Student: The target is a DUF1330 domain-containing protein, possibly just one domain of it. Its sequence is: MPAAYALAHLHGRSPHPDVIEYLERIQATLDPFHGRFLIHGDTLEVVEGEWPGSVVLIEFPGGMADAREWYASPAYQDILALRTDHTDGDVILADGVGPGYDPLERAEKLRSADPTGYAR

The starting nanobody is: QWQLVESGGGLVQAGGSLRLSCTASGFTVSINTQAWYRQTAGNEREWVAFILPSGAIYYAKSVKGRFTISRDNAKNTVYLQMNSLKPEDTAVYYCATLVLRPRRPADMHWGQGTPVTVSS

Predicted starting complex, target first:
């Protein structure tokens, strides 16, 4: 089963005490769901377009069910406003791919489903 | 119109047991996250146990091994069995339902609370 990920694009951050408390408490909310930080970066390089702010990447080895259950949990929801009251951004949950994934699989799906729609 | 109604609180001696009940109307407990929170005077509510739609169950460290959350889907009811009660378990206990919404934090729906006093 592929891992899943929480990806956040955060900007407008300030060093508000609530944001510090959020950082102190978040790993405890992740532990029941085996969530672990892979990227919690102030250091990034923009190679195309714009990315004002920072990126967070959290891996859930147990897959999308764990990621969804984490986000929905009382443990996480109780601390959520500590971040959202002081930080702008977007958060998504996304499936990873399994080992041995080949981008040609994606190309074949797109050709089969809607060859004319892909050009858009 | 949905509601949560708690019952079962009261006065009990340390070492004793109580069983709290929370009956839902207007929604189905099995498709939402159900939680028990407690609140001591001057403090924020804190979760003590929750059960996810998947059936996965989690306990706060302070109550693990002493408290048991369960649900009866036929009665649309969530229970908290509290054993080996201690004076520090004295609080108002709240039943809560967390309802996820797309693109926003979850809605928290609360019962009115049932007081529990554990005397030494």
């Amino acid at each position: 089963m592929p891992a899943a990920y929480a990806l956040a694009h955060l900007h407008g951050r300030s060093p508000h005490p609530d944001v510090i408390e959020y950082l102190e408490r978040i790993q405890a909310t992740l532990d029941p769901f085996h969530g672990r930080f892979l990227i919690h970066g102030d250091t990034l390089e923009v190679v195309e377009g714009e990315w004002p702010g920072s990126v967070v990447l959290i891996e859930f080895p147990g897959g999308m069910a764990d990621a969804r259950e984490w986000y929905a949990s009382p443990a996480y929801q109780d601390i959520l406003a500590l971040r959202t009251d002081h930080t702008d951004g977007d958060v998504i949950l996304a499936d990873g791919v399994g080992p041995g994934y080949d981008p040609l699989e994606r190309a074949e799906k797109l050709r089969s489903a809607d060859p004319t729609g892909y050009a858009r | 119109q949905w509601q949560l109604v708690e019952s079962g609180g009261g006065l009990v001696q340390a070492g004793g047991s109580l069983r709290l009940s929370c009956t839902a109307s207007g929604f189905t407990v099995s498709i939402n996250t159900q939680a028990w929170y407690r609140q001591t005077a001057g403090n924020e509510r804190e979760w003590v146990a929750f059960i996810l739609p998947s059936g996965a169950i989690y306990y706060a460290k302070s109550v693990k091994g002493r408290f048991t959350i369960s649900r009866d889907n036929a009665k649309n009811t969530v229970y908290l069995q509290m054993n080996s009660l201690k004076p520090e378990d004295t609080a108002v206990y709240y039943c809560a339902t967390l309802v996820l919404r797309p693109r926003r934090p979850a809605d928290m729906h609360w019962g009115q609370g049932t007081p529990v006093t554990v005397s030494s």

Where does it sit?

Tutor: On a mostly helical patch of the target, with nonpolar P32, F33, A72 and P74, polar Q77, and acidic E69 and D78. Numbering runs sequentially along each chain, not by an antibody scheme. All structures and binding effects here are computed, not measured. Each candidate is compared with the incumbent, the best design so far.

Student: If L52V/L100N were made, would you call the result a stronger or weaker binder?

Tutor: Much weaker, by prediction. Binder L52 in CDR2 rests against target E69, and binder L100 in CDR3 against target A72. Valine has less reach and asparagine is polar, so either might loosen the packing, but no reliable pose emerges to show it.

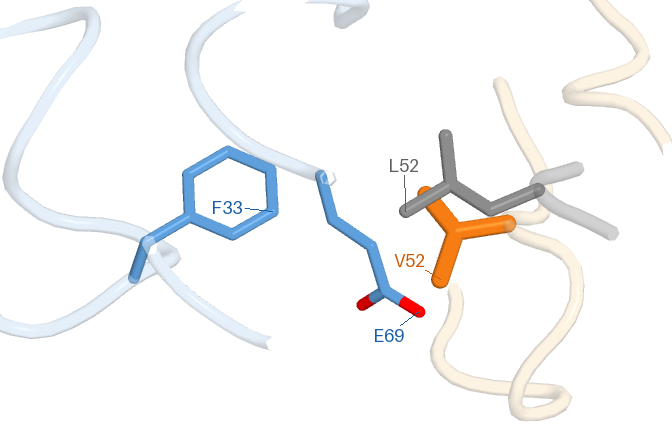
L52V is shown with target F33 and E69, with the old side chain gray, the new one orange and target residues blue. Only one of the repeated predictions is pictured each time, with dashes for its possible hydrogen bonds; some don't hold up in repeat predictions, and the text doesn't count them.

Student: Tell me whether Y58W/L100D affects binding.

Tutor: It seems to: predicted binding weakens sharply. Binder Y58 lies against target P32 and F33, where tryptophan may be too bulky, while aspartate would put a charge beside target A72. The new contacts are uncertain.

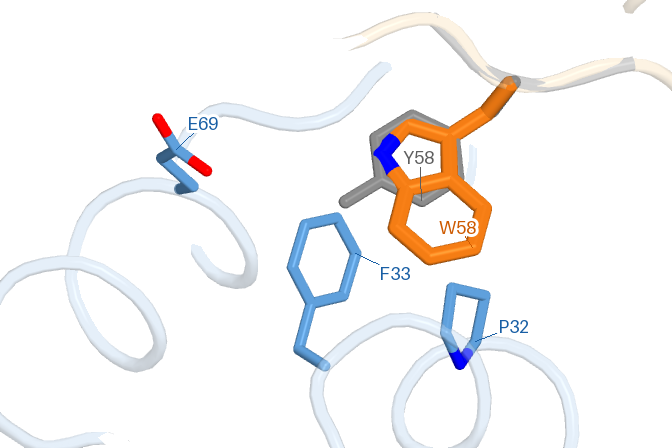
Y58W is laid onto the earlier design's pose beside target P32, F33 and E69.

Student: Would you label F50L/A106S a gain, a loss or neutral?

Tutor: A large predicted loss. Binder F50 spans target F33, S73 and P74, while binder A106 touches target Q77 and makes a backbone hydrogen bond with it. Serine could keep that bond, so I suspect the missing ring, but the replacements come together and the candidate cannot be placed reliably.

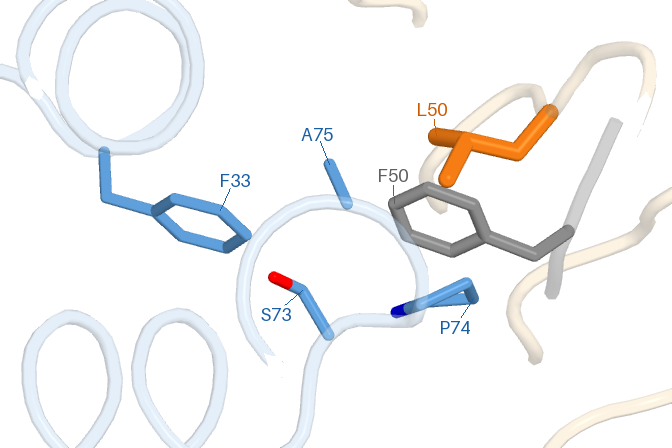
F50L is shown with target F33, S73, P74 and A75.

Student: Could S54M/A106Y weaken the interaction?

Tutor: Yes, it is expected to weaken it greatly. Methionine lacks the hydroxyl of binder S54, which hydrogen-bonds to target E69, and tyrosine may crowd target Q77. Without a dependable pose, both explanations are inferences.

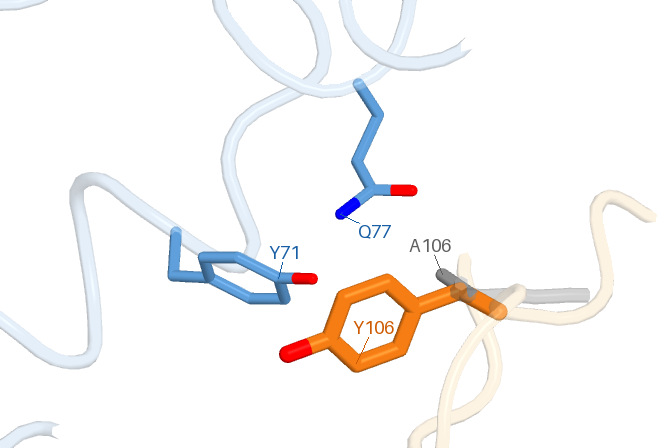
A106Y is laid onto the earlier design's pose beside target Y71 and Q77.

Student: Would F50Y/Y58S make a stronger or weaker binder?

Tutor: Weaker, as modelled, with no clear placement. Tyrosine adds a hydroxyl to the largely nonpolar contact around target F33 and P74, while serine removes the ring that covers target P32. Either could be costly.

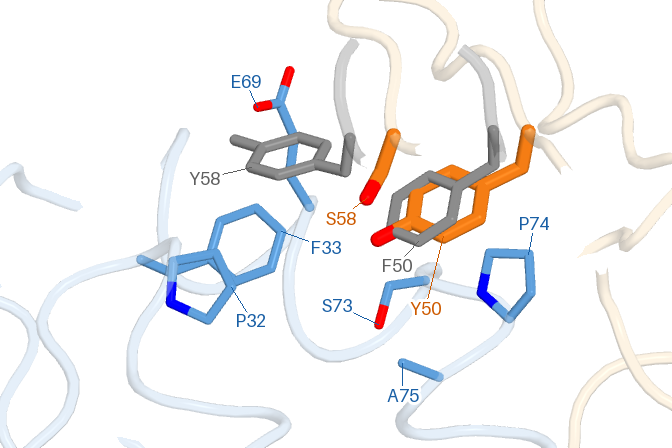
F50Y/Y58S is shown with target P32, F33, E69, S73, P74 and A75.

Student: Does T33S/L100K affect how the nanobody binds?

Tutor: It seems to: computed binding falls steeply. Binder T33 in CDR1 touches target P74, and serine has one methyl less to offer. Lysine brings a charge to the position facing target A72. The pose is too uncertain to say which matters.

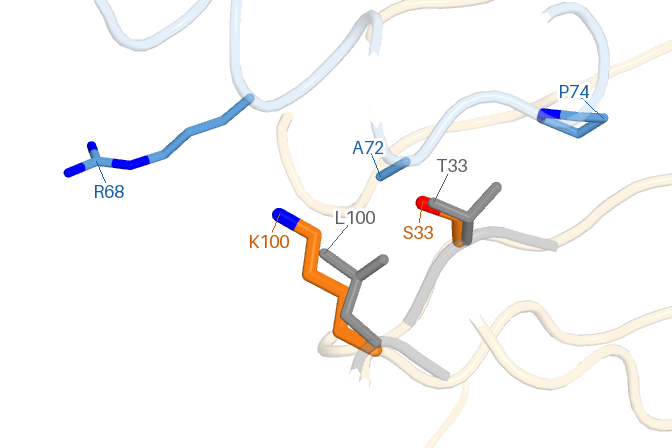
T33S/L100K is laid onto the earlier design's pose beside target R68, A72 and P74.

Student: Label L100M as gain, loss or neutral.

Tutor: A predicted gain. Where leucine meets only target A72, methionine lies against target Y71, A72 and Q77. Its longer, flexible side chain probably follows the helical surface better while staying nonpolar. This replacement comes alone, so it earns the credit, and the candidate becomes the incumbent.

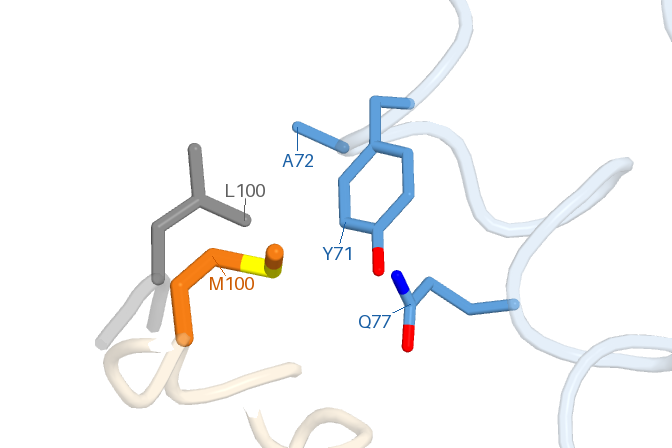
L100M is shown with target Y71, A72 and Q77.

Student: Could adding L52R/A56K weaken the interaction?

Tutor: Yes, the prediction is far weaker binding. Binder L52 leans on target E69, which binder A56 only grazes. Positive charges sound suitable near a glutamate, yet no trustworthy pose results. Perhaps leucine's packing is needed, or two long, like-charged side chains interfere with each other.

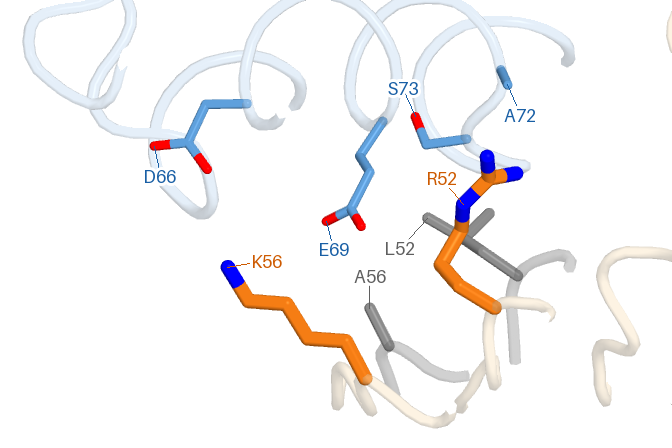
L52R/A56K is shown with target D66, E69, A72 and S73.

Student: With T33S/F50L, is the binder stronger or weaker?

Tutor: Much weaker, by prediction. Both original side chains touch target P74, and both replacements are smaller. That may leave the proline poorly covered, though the new arrangement is unresolved.

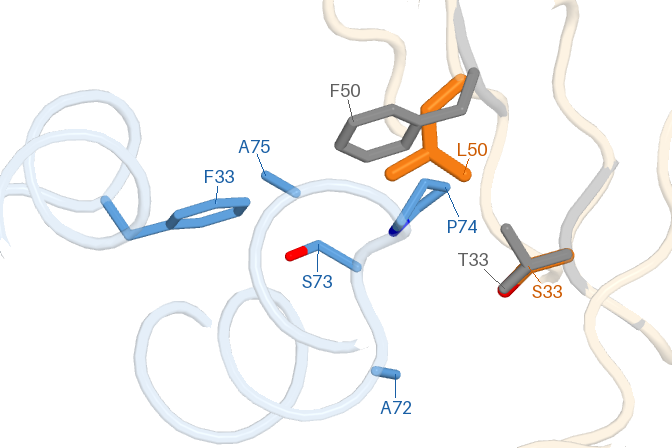
T33S/F50L is laid onto the earlier design's pose beside target F33, A72, S73, P74 and A75.

Student: Tell me whether F50V/M108L changes binding.

Tutor: It seems to: modelled binding drops heavily, leaving no reliable pose. Binder M108 only brushes target D78, so it has little contact to lose. The likelier cause is that valine cannot span target F33, S73 and P74 as phenylalanine does.

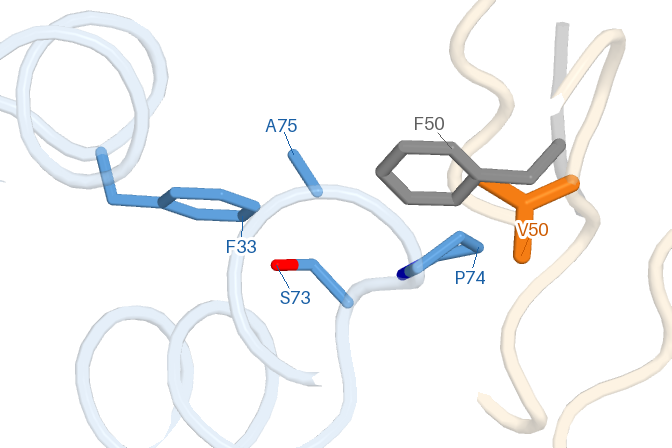
F50V is shown with target F33, S73, P74 and A75.

Student: Is Y58V/M108R a gain, a loss or neutral?

Tutor: A computed gain. Binder R108 turns a glancing contact into packing and a salt bridge with target D78, and hydrogen-bonds to the backbone of target Q77. Binder V58 still touches target P32, but gives up tyrosine's contact with target F33 and the hydrogen bond it makes to target E69 in the incumbent.

Elsewhere, binder F50 reaches target A75 and binder L52 reaches target F33, while binder Y37 leaves target P74. The charge pairing is a plausible cause, although neither replacement is isolated. Both join M100 in the new incumbent.

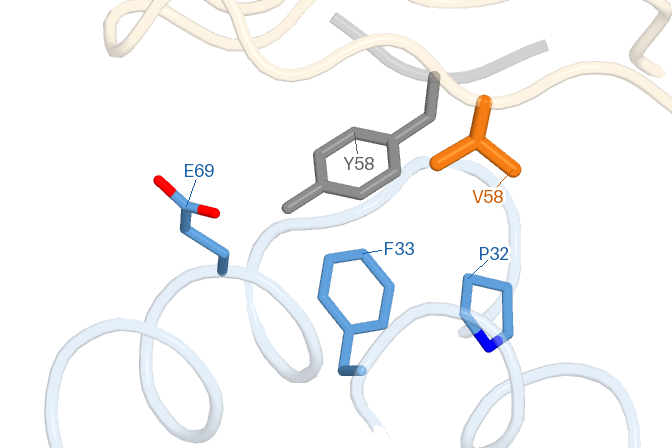
Y58V is shown with target P32, F33 and E69.

Student: Could A56R/R108K weaken the interaction?

Tutor: Unlikely; it is predicted to strengthen it. Where alanine hardly reaches the target, binder R56 forms salt bridges with target D66 and E69 and lies against target F33. Binder K108 keeps the salt bridge to target D78, without arginine's packing or its hydrogen bond to the target backbone. The new contacts at 56 probably outweigh those losses, and both replacements pass into the incumbent.

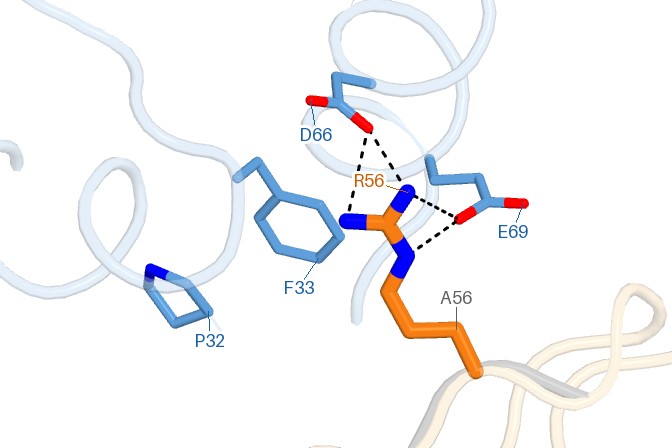
A56R is shown with target P32, F33, D66 and E69.

Student: If V58H were made, would the binder be stronger or weaker?

Tutor: Weaker, as modelled. Histidine keeps valine's contact with target P32 and adds target F33. However, binder R56 loses its own contact with that phenylalanine, and binder F50 loses target A75. The ring may be gaining its contact at its neighbours' expense, so valine stays.

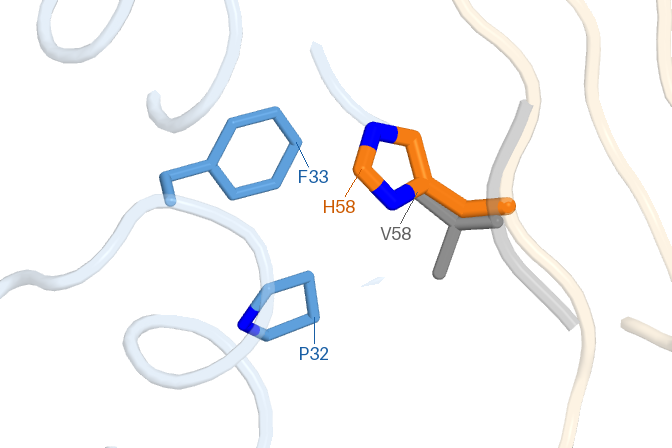
V58H is shown with target P32 and F33.

Student: Does M100F/K108H affect binding?

Tutor: It doesn't appear to; predicted binding is about the same. Phenylalanine covers target Y71, A72 and Q77, as methionine does, and histidine hydrogen-bonds to target D78 in place of the salt bridge. Binder L98 and P105 lose their contacts with target Q77 and L80, respectively. The pair seems tolerated, but the incumbent stands.

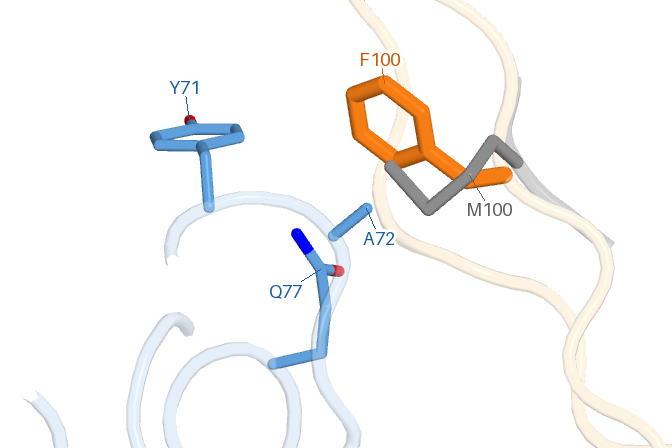
M100F is shown with target Y71, A72 and Q77.

Student: How would you label F50E: gain, loss or neutral?

Tutor: A large predicted loss. Glutamate still meets target S73 and P74 but loses target F33 and A75, and binder L52 also comes away from target F33. New contacts from binder A35 and Y37 to target P74 do not compensate. This lone replacement points to position 50 itself, probably because a charge suits this nonpolar surface much less well than a broad ring.

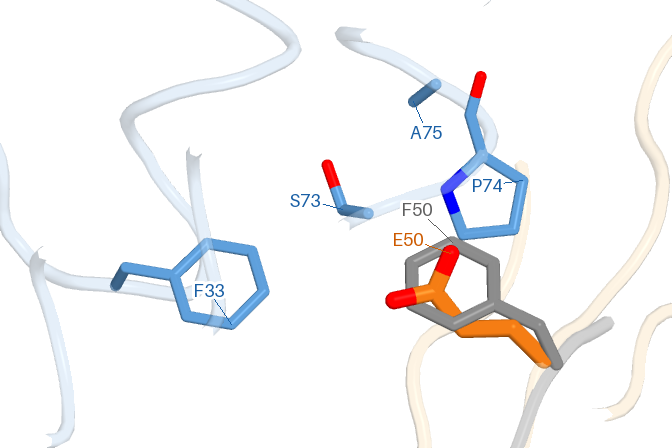
F50E is shown with target F33, S73, P74 and A75.

Student: Could A106L/K108E weaken the interaction?

Tutor: Yes, it is expected to weaken it severely. Binder L106 still touches target Q77 but lacks the backbone hydrogen bond. Binder E108 loses the salt bridge and finds no stable partner, plausibly because target D78 repels it. Binder Y37 also lets go of target D78, and binder F50 of target F33. New hydrogen bonds, from the binder S54 backbone to target E69 and from binder R56 to the target P32 backbone, do not make up for this.

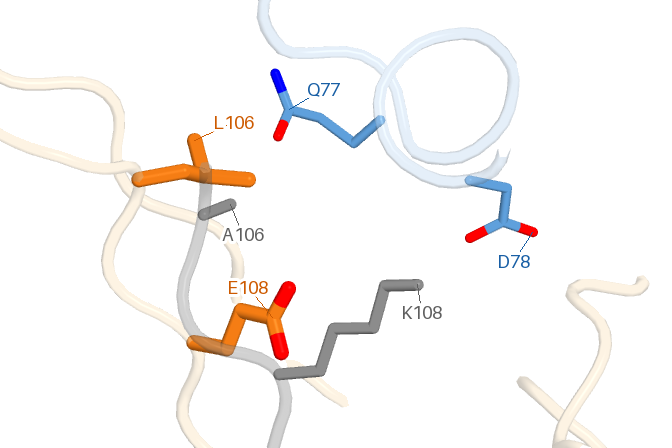
A106L/K108E is shown with target Q77 and D78.

Student: Which design comes out best overall?

Tutor: The one carrying A56R/Y58V/L100M/M108K. It has a confidently modelled interface and is predicted to bind far better than the start. Its sequence is: QWQLVESGGGLVQAGGSLRLSCTASGFTVSINTQAWYRQTAGNEREWVAFILPSGRIVYAKSVKGRFTISRDNAKNTVYLQMNSLKPEDTAVYYCATLVMRPRRPADKHWGQGTPVTVSS

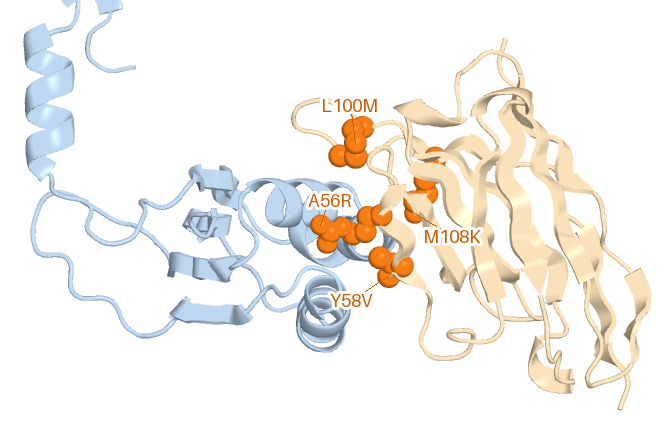
The whole final complex is shown with the target pale blue, the binder pale orange and the side chains that differ from the start as orange spheres.

Student: What does this target want from a binder?

Tutor: The predictions favor a nonpolar centre with positive charges on either side. Binder T33, W47, F50 and L98 surround target P74, with phenylalanine preferred at 50. Binder position 100 suits a sizeable nonpolar side chain, methionine or perhaps phenylalanine, reaching target Y71, A72 and Q77.

On one side, binder R56 pairs with target D66 and E69, supported by L52's packing, S54's hydrogen bond and a compact valine at 58. On the other, lysine or arginine at binder 108 joins framework Y37 in holding target D78, while the small binder A106 makes a backbone hydrogen bond to target Q77.

The predictions disfavor glutamate at binder 50 and histidine in place of valine at 58. Less certainly, since the evidence comes from paired replacements, they also argue against shrinking 33 or 50, replacing the leucine at 52, putting polar or charged residues at 100, adding bulk at 54 or 106, and placing an acid at 108 opposite target D78.